Student: The target is a glutaredoxin domain-containing protein from Ranunculales, with this sequence: MKCPPGGENSVVIYTTTLRGIRKTFEECNVVRSVIESHDIRVIERDISMDSGYREELRLLMGKKEVRLPLVFVKGRLIGGSDEVVKLEEEGKLDTLFVDIPNSVALFAVNQHNLILLTF
The starting binder, which is the first incumbent, reads: PPTRRELLFREVIKFLQISIDVVAEGQDDDLVRRFRRMLERADIENVDEEDLELVERFFERYSDQFDEETAEKVLEFFRELIGN

Backbone model:
Amino acid sequence: MKCPPGGENSVVIYTTTLRGIRKTFEECNVVRSVIESHDIRVIERDISMDSGYREELRLLMGKKEVRLPLVFVKGRLIGGSDEVVKLEEEGKLDTLFVDIPNSVALFAVNQHNLILLTF
Amino acid sequence: PPTRRELLFREVIKFLQISIDVVAEGQDDDLVRRFRRMLERADIENVDEEDLELVERFFERYSDQFDEETAEKVLEFFRELIGN
């Protein structure tokens, strides 16, 4: 099973911010909104910002044409916007996110550690 | 260093490359193959009417997936390149 580099303990989403591809852009926004509502560590890879992410995704999927968005959870491909929305509606995303660090917890740990160290 | 026109051309080609990747999944017909070949061989100095026709047909086939203003700006850019 192929894993996005560095994604073994996080959610990795592949998106585009190109507004001209309107349907895809809107679906990326939906996925981002849903995933971010769970307050967990998310790595977003915008293929319009770095050609390396486009090639990385082609290698992960084994094909040239790959619909966006795509979501990987701890290295496992979950799917795109339809799949993420379905899992959210069924209340199953939290189960998939077990043991993934909280995005606020990483930020809060840094702030908390700084306060403790300064005292 | 590349000119402003060359930079815009590169950005338009990148937009079109990403576009076909995301809208044409599972499609392998004459239009998709010709469009992809055009993008691979893209040369700002050699854009012709066949290239413009391919871009027009691409946006016509996938019109519901694109912002209309963006599609028109890309077509206008290709028309300007041919007029040189």

Tutor: Every structure and every binding outcome we discuss is a computer prediction; none of it has been measured in a laboratory.

Student: The first candidate carries one mutation, Q65→E, on the binder's third helix. Does it favour binding or disfavour it?

Tutor: Favours it, by prediction, and by a large margin, so Q65→E is carried forward. The binder's Q65 pairs backbone to backbone with the target's R22 and K23, and E65 keeps that pairing. What the new side chain adds is a salt bridge with the target's R67. The likely reason is charge: glutamine is neutral, while glutamate is negative and suits an arginine.

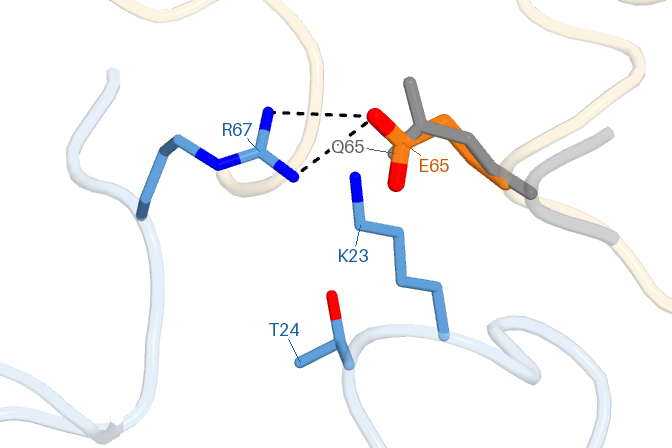
Q65→E on the binder, with the old side chain in gray, the new one in orange and the target's K23, T24 and R67 in blue. In every panel, a dashed line is a polar contact in that particular model; the discussion ignores those that don't recur across predictions.

Student: Next is D21→M, on the binder's first helix. Is the predicted binding lower or higher than the incumbent's?

Tutor: Lower, and by a lot, so the incumbent keeps D21. That aspartate forms salt bridges with the target's R54 and R58, and its backbone pairs with the target's V66, although the target's own acidic E65 is also close by. With methionine, the model no longer places the binder with any confidence, so there are no new contacts worth reading. Losing a negative charge that faces two arginines probably contributes.

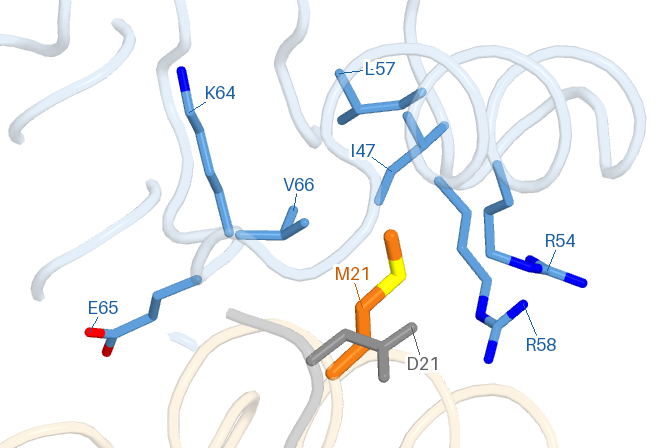
D21→M on the binder, with the target's I47, R54, L57, R58, K64, E65 and V66.

Student: What would you expect from I20→V + D21→M + V23→T, all on that first helix, if the candidate were tested against the target?

Tutor: Expect much weaker binding, according to the prediction; none of the three is kept. This time M21 does have a modelled place, lying against the target's R54, R58 and V66, but the salt bridges are gone. I20 and V23 made only slight contacts to begin with. V20 settles on nothing, while T23 gains a backbone hydrogen bond to the target's R67. The missing charge at 21 is again a reasonable suspect, but three mutations arriving together can't be told apart here.

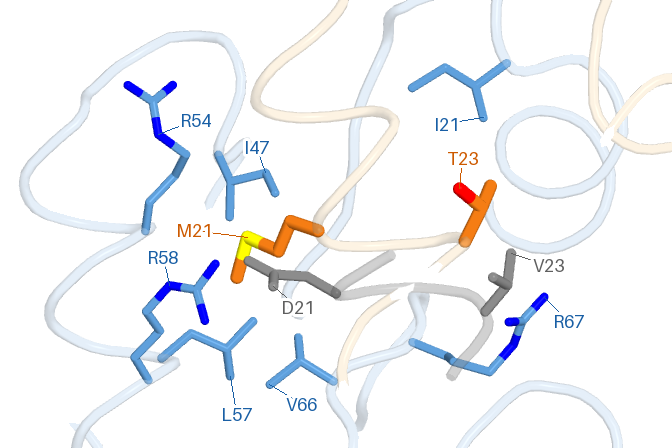
D21→M and V23→T on the binder, with the target's I21, I47, R54, L57, R58, V66 and R67.

Student: Now E25→Q + E65→D + F66→L. The first sits in the loop after helix 1, the second on helix 3, and the third in the loop that follows. Does this weaken or strengthen the binder's grip?

Tutor: Weakens it severely, the prediction says, and the incumbent stands. In the incumbent, E25 forms a salt bridge with the target's K63, E65 forms one with R67, and F66 rests on I21. In the candidate the binder has no dependable modelled position, so none of the replacements can be assigned a contact. The set takes away one charge, shortens another acid and replaces an aromatic ring, and any of these could matter. The result doesn't say which did.

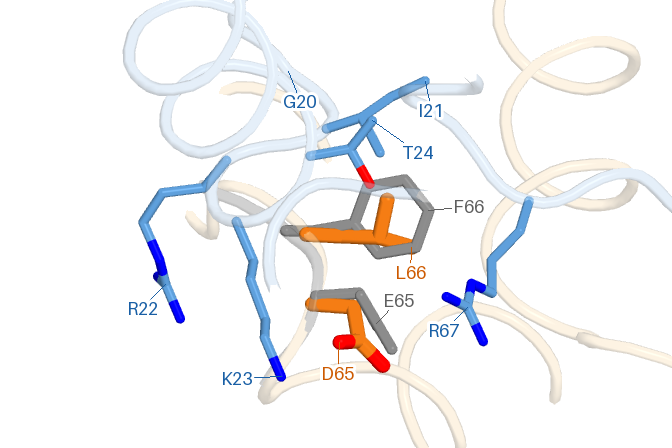
E65→D and F66→L on the binder, with the target's G20, I21, R22, K23, T24 and R67.

Student: Then I20→V + V23→T + V32→M, the first two on helix 1 and the third on helix 2. Would this variant outcompete the incumbent for the target?

Tutor: Yes, plausibly it would; the predicted gain is clear, and all three mutations are carried forward. Their own contacts hardly explain it. V20 and T23 only brush the target, at E65 and R67, and M32 touches nothing steadily. The changes lie nearby: V22 now reaches the target's I21 and its backbone bonds to R67, while G26's backbone bonds to the target's E65. Against that, D21 loses its bridge to R58 and E25 loses its bridge to K63. A slightly resettled helix may be the cause, but the credit belongs to the group.

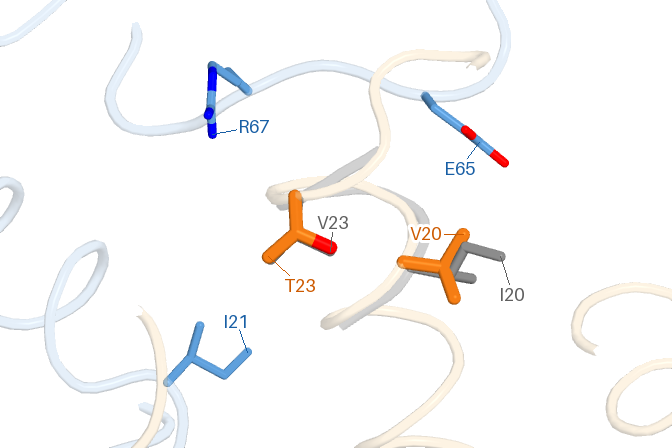
I20→V and V23→T on the binder, with the target's I21, E65 and R67.

Student: The new incumbent has V20. Does V20→A favour binding or disfavour it?

Tutor: Disfavours it, strongly, in the prediction, so V20 stays. Both side chains make only slight contact with the target's E65, so the direct contacts don't account for such a large drop. Nearby, G26 loses its backbone hydrogen bond to that same E65, even as E25 regains a salt bridge with K63. Alanine is smaller than valine, and the lost bulk may let this stretch of the binder settle differently.

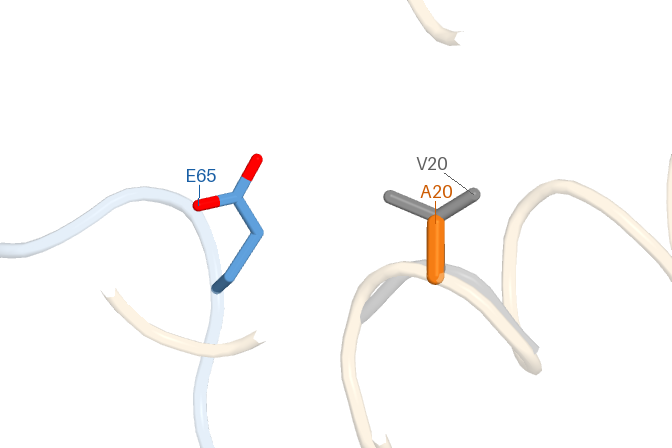
V20→A on the binder, with the target's E65.

Student: F15 is earlier on the same helix. After F15→L, is the predicted binding lower or higher?

Tutor: Lower, by a large margin, and F15 remains. The phenylalanine lies against the target's L18, G20 and I21. Leucine is still greasy and still meets L18 and I21, but it no longer covers G20, and the neighbouring V22 loses its contact with I21. This suggests that being hydrophobic is not enough here, and that the broad aromatic ring does something leucine cannot.

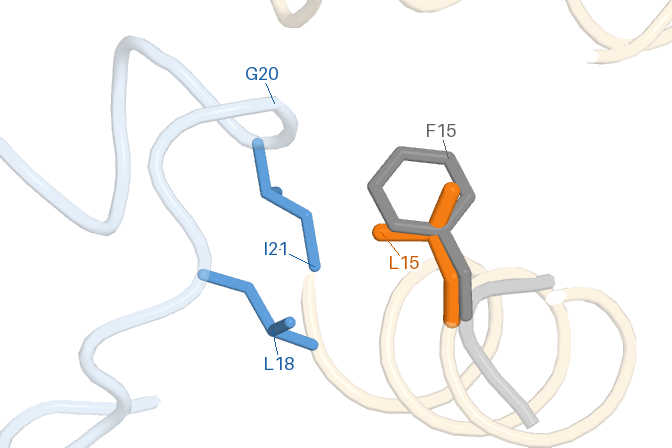
F15→L on the binder, with the target's L18, G20 and I21.

Student: Back to position 20, this time with a larger residue. What would you expect if V20→L were tested against the target?

Tutor: Expect roughly unchanged binding, as predicted; the incumbent keeps its valine. Leucine does make fuller contact with the target's E65, but V22 lets go of I21 and G26 loses its backbone hydrogen bond to E65. The gain and the losses may cancel. Set beside the alanine result, this hints that the position needs some bulk but isn't particular about valine or leucine.

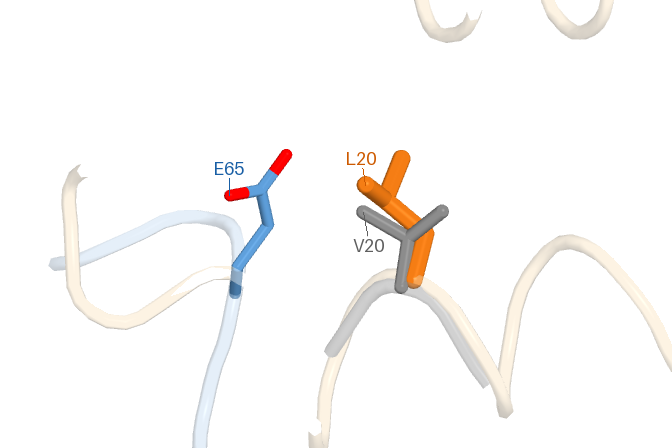
V20→L, with the old binder laid onto the new pose, and the target's E65.

Student: D21→K + F66→W puts a positive charge on helix 1 and a larger aromatic in the loop after helix 3. Does it weaken or strengthen the grip?

Tutor: Weakens it, heavily, by prediction, so neither mutation is kept. D21 still has its salt bridge with the target's R54, and F66 still rests on I21. In the candidate, no reliable placement of the binder emerges. Lysine facing arginines should repel them, which makes it a likely contributor, but the tryptophan came along with it and its share is unknown.

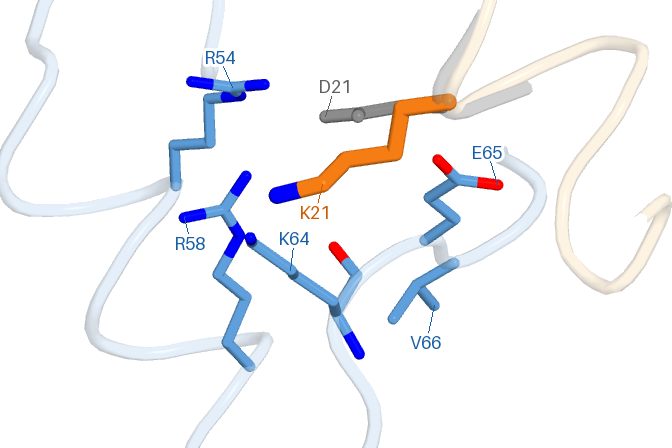
D21→K, with the variant laid onto the earlier design's pose, and the target's R54, R58, K64, E65 and V66.

Student: V22 is also on helix 1. Would the V22→A variant outcompete the incumbent?

Tutor: No, plausibly it would lose, and by a wide margin in the prediction. V22 stays. It nestles among the target's I21, T24 and L68, and its backbone bonds to R67. With alanine the modelled complex is no longer trustworthy. Since this was the only change, the loss belongs to it, and the simplest inference is that alanine is too small to fill the space valine occupies.

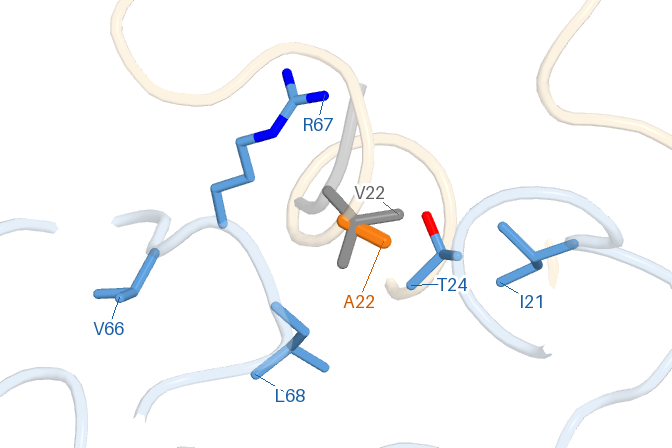
V22→A on the binder, with the target's I21, T24, V66, R67 and L68.

Student: Here D21→M returns, now paired with A71→V on helix 4. Does the pair favour binding or disfavour it?

Tutor: Favours it, the prediction says, by a clear step, and both are carried forward. M21 gives up the salt bridge with the target's R54 but lies along R54, R58 and E65, and keeps its backbone pairing with V66. It also removes an acid that sat close to the target's acidic E65. V71, like A71, touches nothing on the target. The same D21→M failed in the earlier background, so its value seems to depend on its surroundings, on A71→V, or on both. The contacts don't settle which.

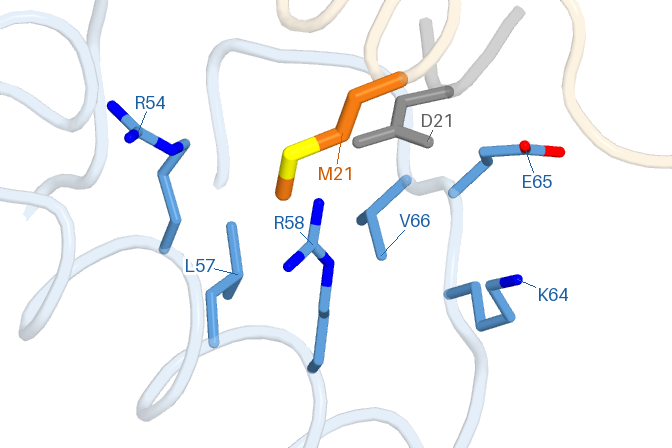
D21→M on the binder, with the target's R54, L57, R58, K64, E65 and V66.

Student: Next is E11→I + F66→Q, one on helix 1 and one in the loop after helix 3. Is the predicted binding lower or higher?

Tutor: Lower, far lower, and the incumbent is unchanged. E11 had no steady contact with the target, while F66 rests on the target's I21. The candidate has no pose the model can vouch for. A polar glutamine is a poor match for an isoleucine, so F66→Q is the likelier culprit, though E11→I can't be cleared.

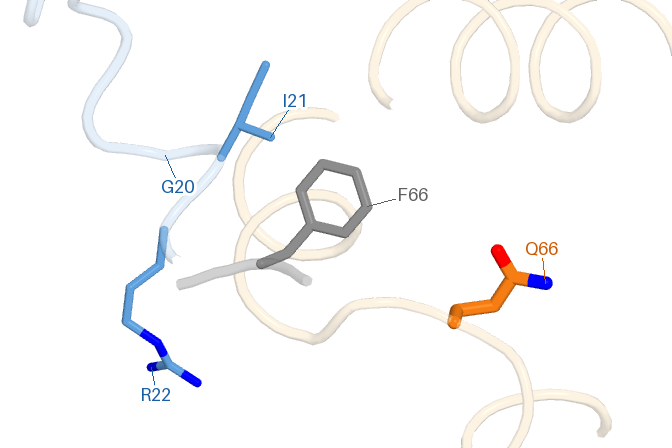
F66→Q, with the variant laid onto the earlier design's pose, and the target's G20, I21 and R22.

Student: What would you expect if E69→G, on helix 4, were tested against the target?

Tutor: Expect roughly unchanged binding, by prediction, and E69 stays. Neither the glutamate nor the glycine has a steady contact with the target, so there is little at the interface to gain or lose.

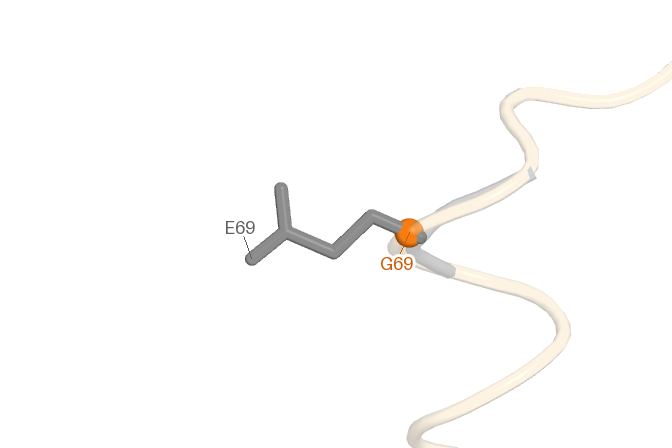
E69→G on the binder, where no target residue is close enough to be drawn.

Student: T70 is its neighbour on helix 4. Does T70→A weaken or strengthen the grip?

Tutor: Strengthens it, by a clear margin in the prediction, and A70 is carried forward. That is curious on contacts alone, because threonine rests on the target's G20 and alanine only grazes it. Elsewhere, F15 regains L18, and E25 swaps its salt bridge with K63 for one with R67. Perhaps a smaller, nonpolar residue lets the binder sit a little better, but the contacts don't prove that.

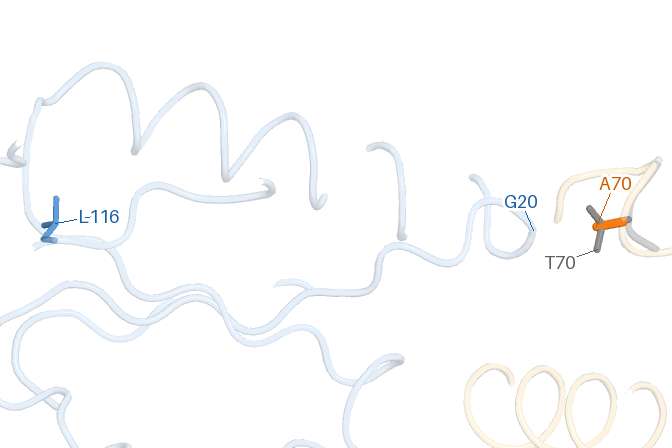
T70→A on the binder, with the target's G20 and L116.

Student: That brings up E25 in the loop after helix 1. Would the E25→S variant outcompete the incumbent?

Tutor: Plausibly not; the two look evenly matched in the prediction, and E25 is kept. Serine loses the salt bridge with the target's R67 and makes only light contact there. In partial return, T23's backbone bonds to R67 and the binder's E65 reaches K23. The charge at 25 therefore seems dispensable, perhaps because the binder's E65 already offers R67 a negative partner.

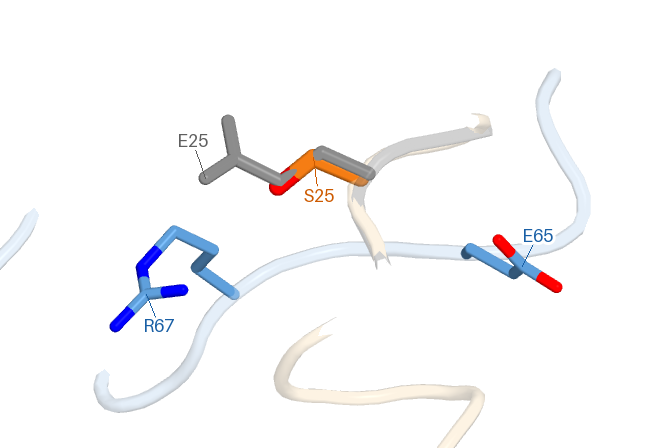
E25→S on the binder, with the target's E65 and R67.

Student: Now A24→D + D67→Y, each in a loop, one after helix 1 and the other before helix 4. Do they favour binding or disfavour it?

Tutor: Disfavour it, strongly, as predicted, and both are dropped. D67 has a salt bridge with the target's R22 and pairs backbone to backbone with G20. Tyrosine keeps the pairing, touches R19, G20 and R22, and adds a hydrogen bond to E26, but it can't replace the salt bridge. Meanwhile D24 brings a negative charge close to the target's E65. Both changes look unfavourable on charge, and the candidate can't divide the blame.

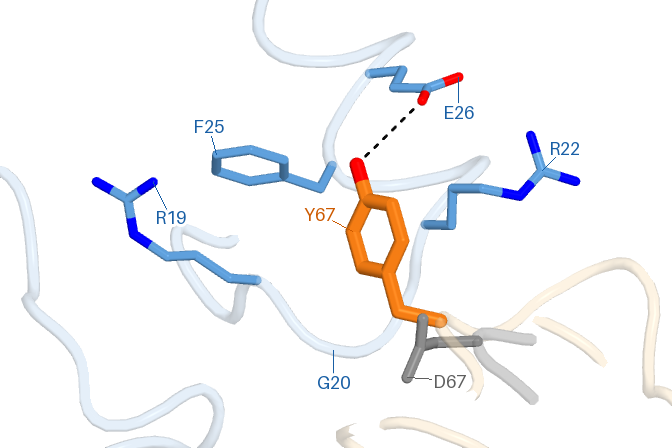
D67→Y on the binder, with the target's R19, G20, R22, F25 and E26.

Student: With V20→L + M21→V + E25→K, two on helix 1 and one in the loop after it, is the predicted binding lower or higher?

Tutor: Lower, plainly though not drastically, so the incumbent holds. L20 gains contact with the target's E65, but V21 no longer lies along R54 and R58, keeping only the backbone pairing with V66. K25 places a positive charge beside the target's R67, where E25 had a salt bridge. V20→L was neutral by itself earlier, so suspicion falls on the other two, without separating them.

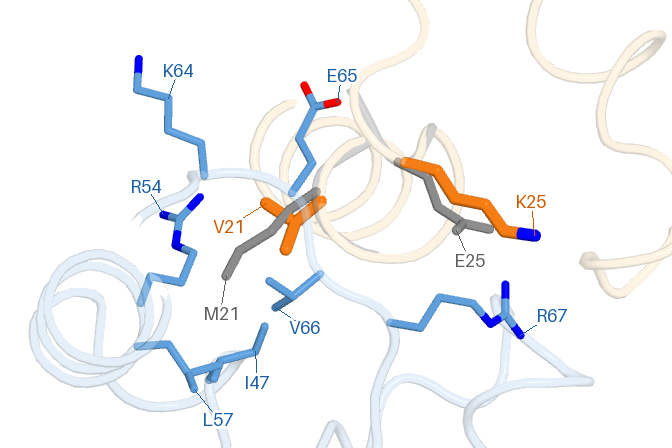
M21→V and E25→K on the binder, with the target's I47, R54, L57, K64, E65, V66 and R67.

Student: What would you expect if V20→G + T23→D, both on helix 1, were tested against the target?

Tutor: Expect much weaker binding, in the model's view; neither is adopted. G20 loses even the light touch on the target's E65, and D23 now sits near that acid. M21 shifts too, giving up R58 and its backbone pairing with V66 for contacts with V66 and L68. Glycine tends to loosen a helix, and an acid near an acid is unhelpful, so either mutation could be responsible.

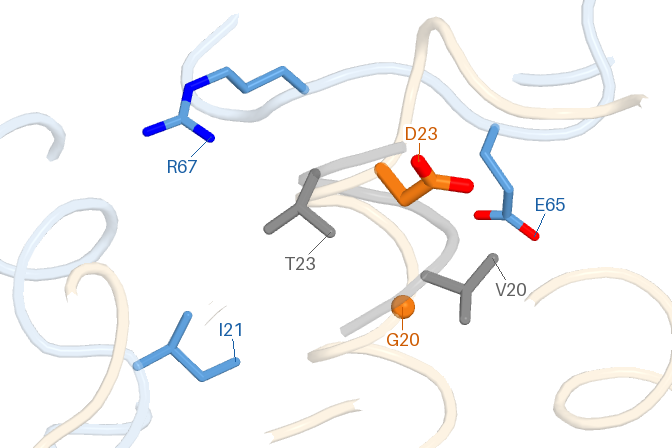
V20→G and T23→D on the binder, with the target's I21, E65 and R67.

Student: The last candidate is F66→I, alone, in the loop after helix 3. Does it weaken or strengthen the grip?

Tutor: Weakens it, by a large margin in the prediction, and F66 remains. Isoleucine still rests on the target's I21, yet the surroundings shift: F15 leaves L18 for F119, L7 and L8 turn to L116, and E25 loses its salt bridge with R67. Because this mutation stands alone, it suggests that the aromatic ring itself matters, and not just a greasy side chain.

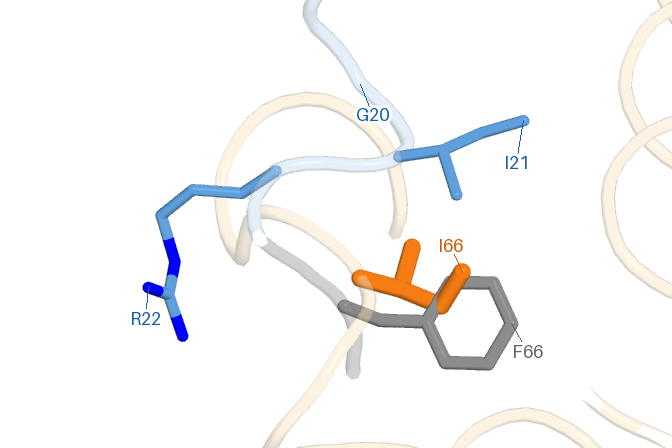
F66→I on the binder, with the target's G20, I21 and R22.

Student: Which design ends up as the overall best?

Tutor: The incumbent set by T70→A. It is predicted to bind far more strongly than the starting binder, and it carries Q65→E, I20→V, V23→T, V32→M, D21→M, A71→V and T70→A. Its sequence is: PPTRRELLFREVIKFLQISVMVTAEGQDDDLMRRFRRMLERADIENVDEEDLELVERFFERYSDEFDEEAVEKVLEFFRELIGN

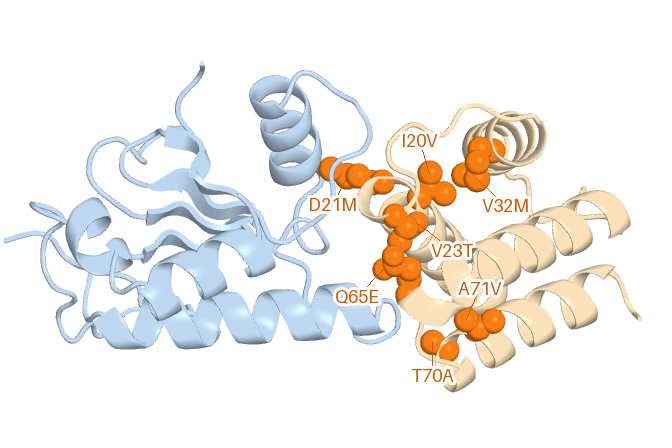
The whole final complex, with the target in pale blue, the binder in pale orange, and the side chains that differ from the start as orange spheres.

Student: So what does this target want from a binder?

Tutor: The predictions favour a greasy core with well-placed charges around it. On helix 1, F15, I18 and V22 cover the target's L18, I21, I47 and L68. F15 should stay aromatic, since leucine fell well short, and V22 should not shrink to alanine. I18 was never varied. F66 also covers I21; isoleucine alone failed there, and the leucine, tryptophan and glutamine versions lost in mixed company.

Around that core, the target's arginines call for acids. Glutamate at 65 is the best-supported choice, because Q65→E helped on its own by adding a partner for R67. D67 pairs with R22 and looks worth keeping, though its only replacement was tested alongside another mutation. At 25 the acid appears optional: serine did about as well, while lysine appeared only in a losing group.

Position 20 favours some bulk, with valine and leucine about equal and alanine much worse. Position 21 depends on context: methionine lost early and won later beside A71→V, while lysine lost in a pair. Alanine at 70 helps for reasons the contacts leave open, and 69 seems free to vary.

As for what to avoid, the predictions speak against trimming the greasy core and against placing positive charges by the target's arginines. New acids near the target's E65 also look risky, though both examples, at 23 and 24, came with a second mutation.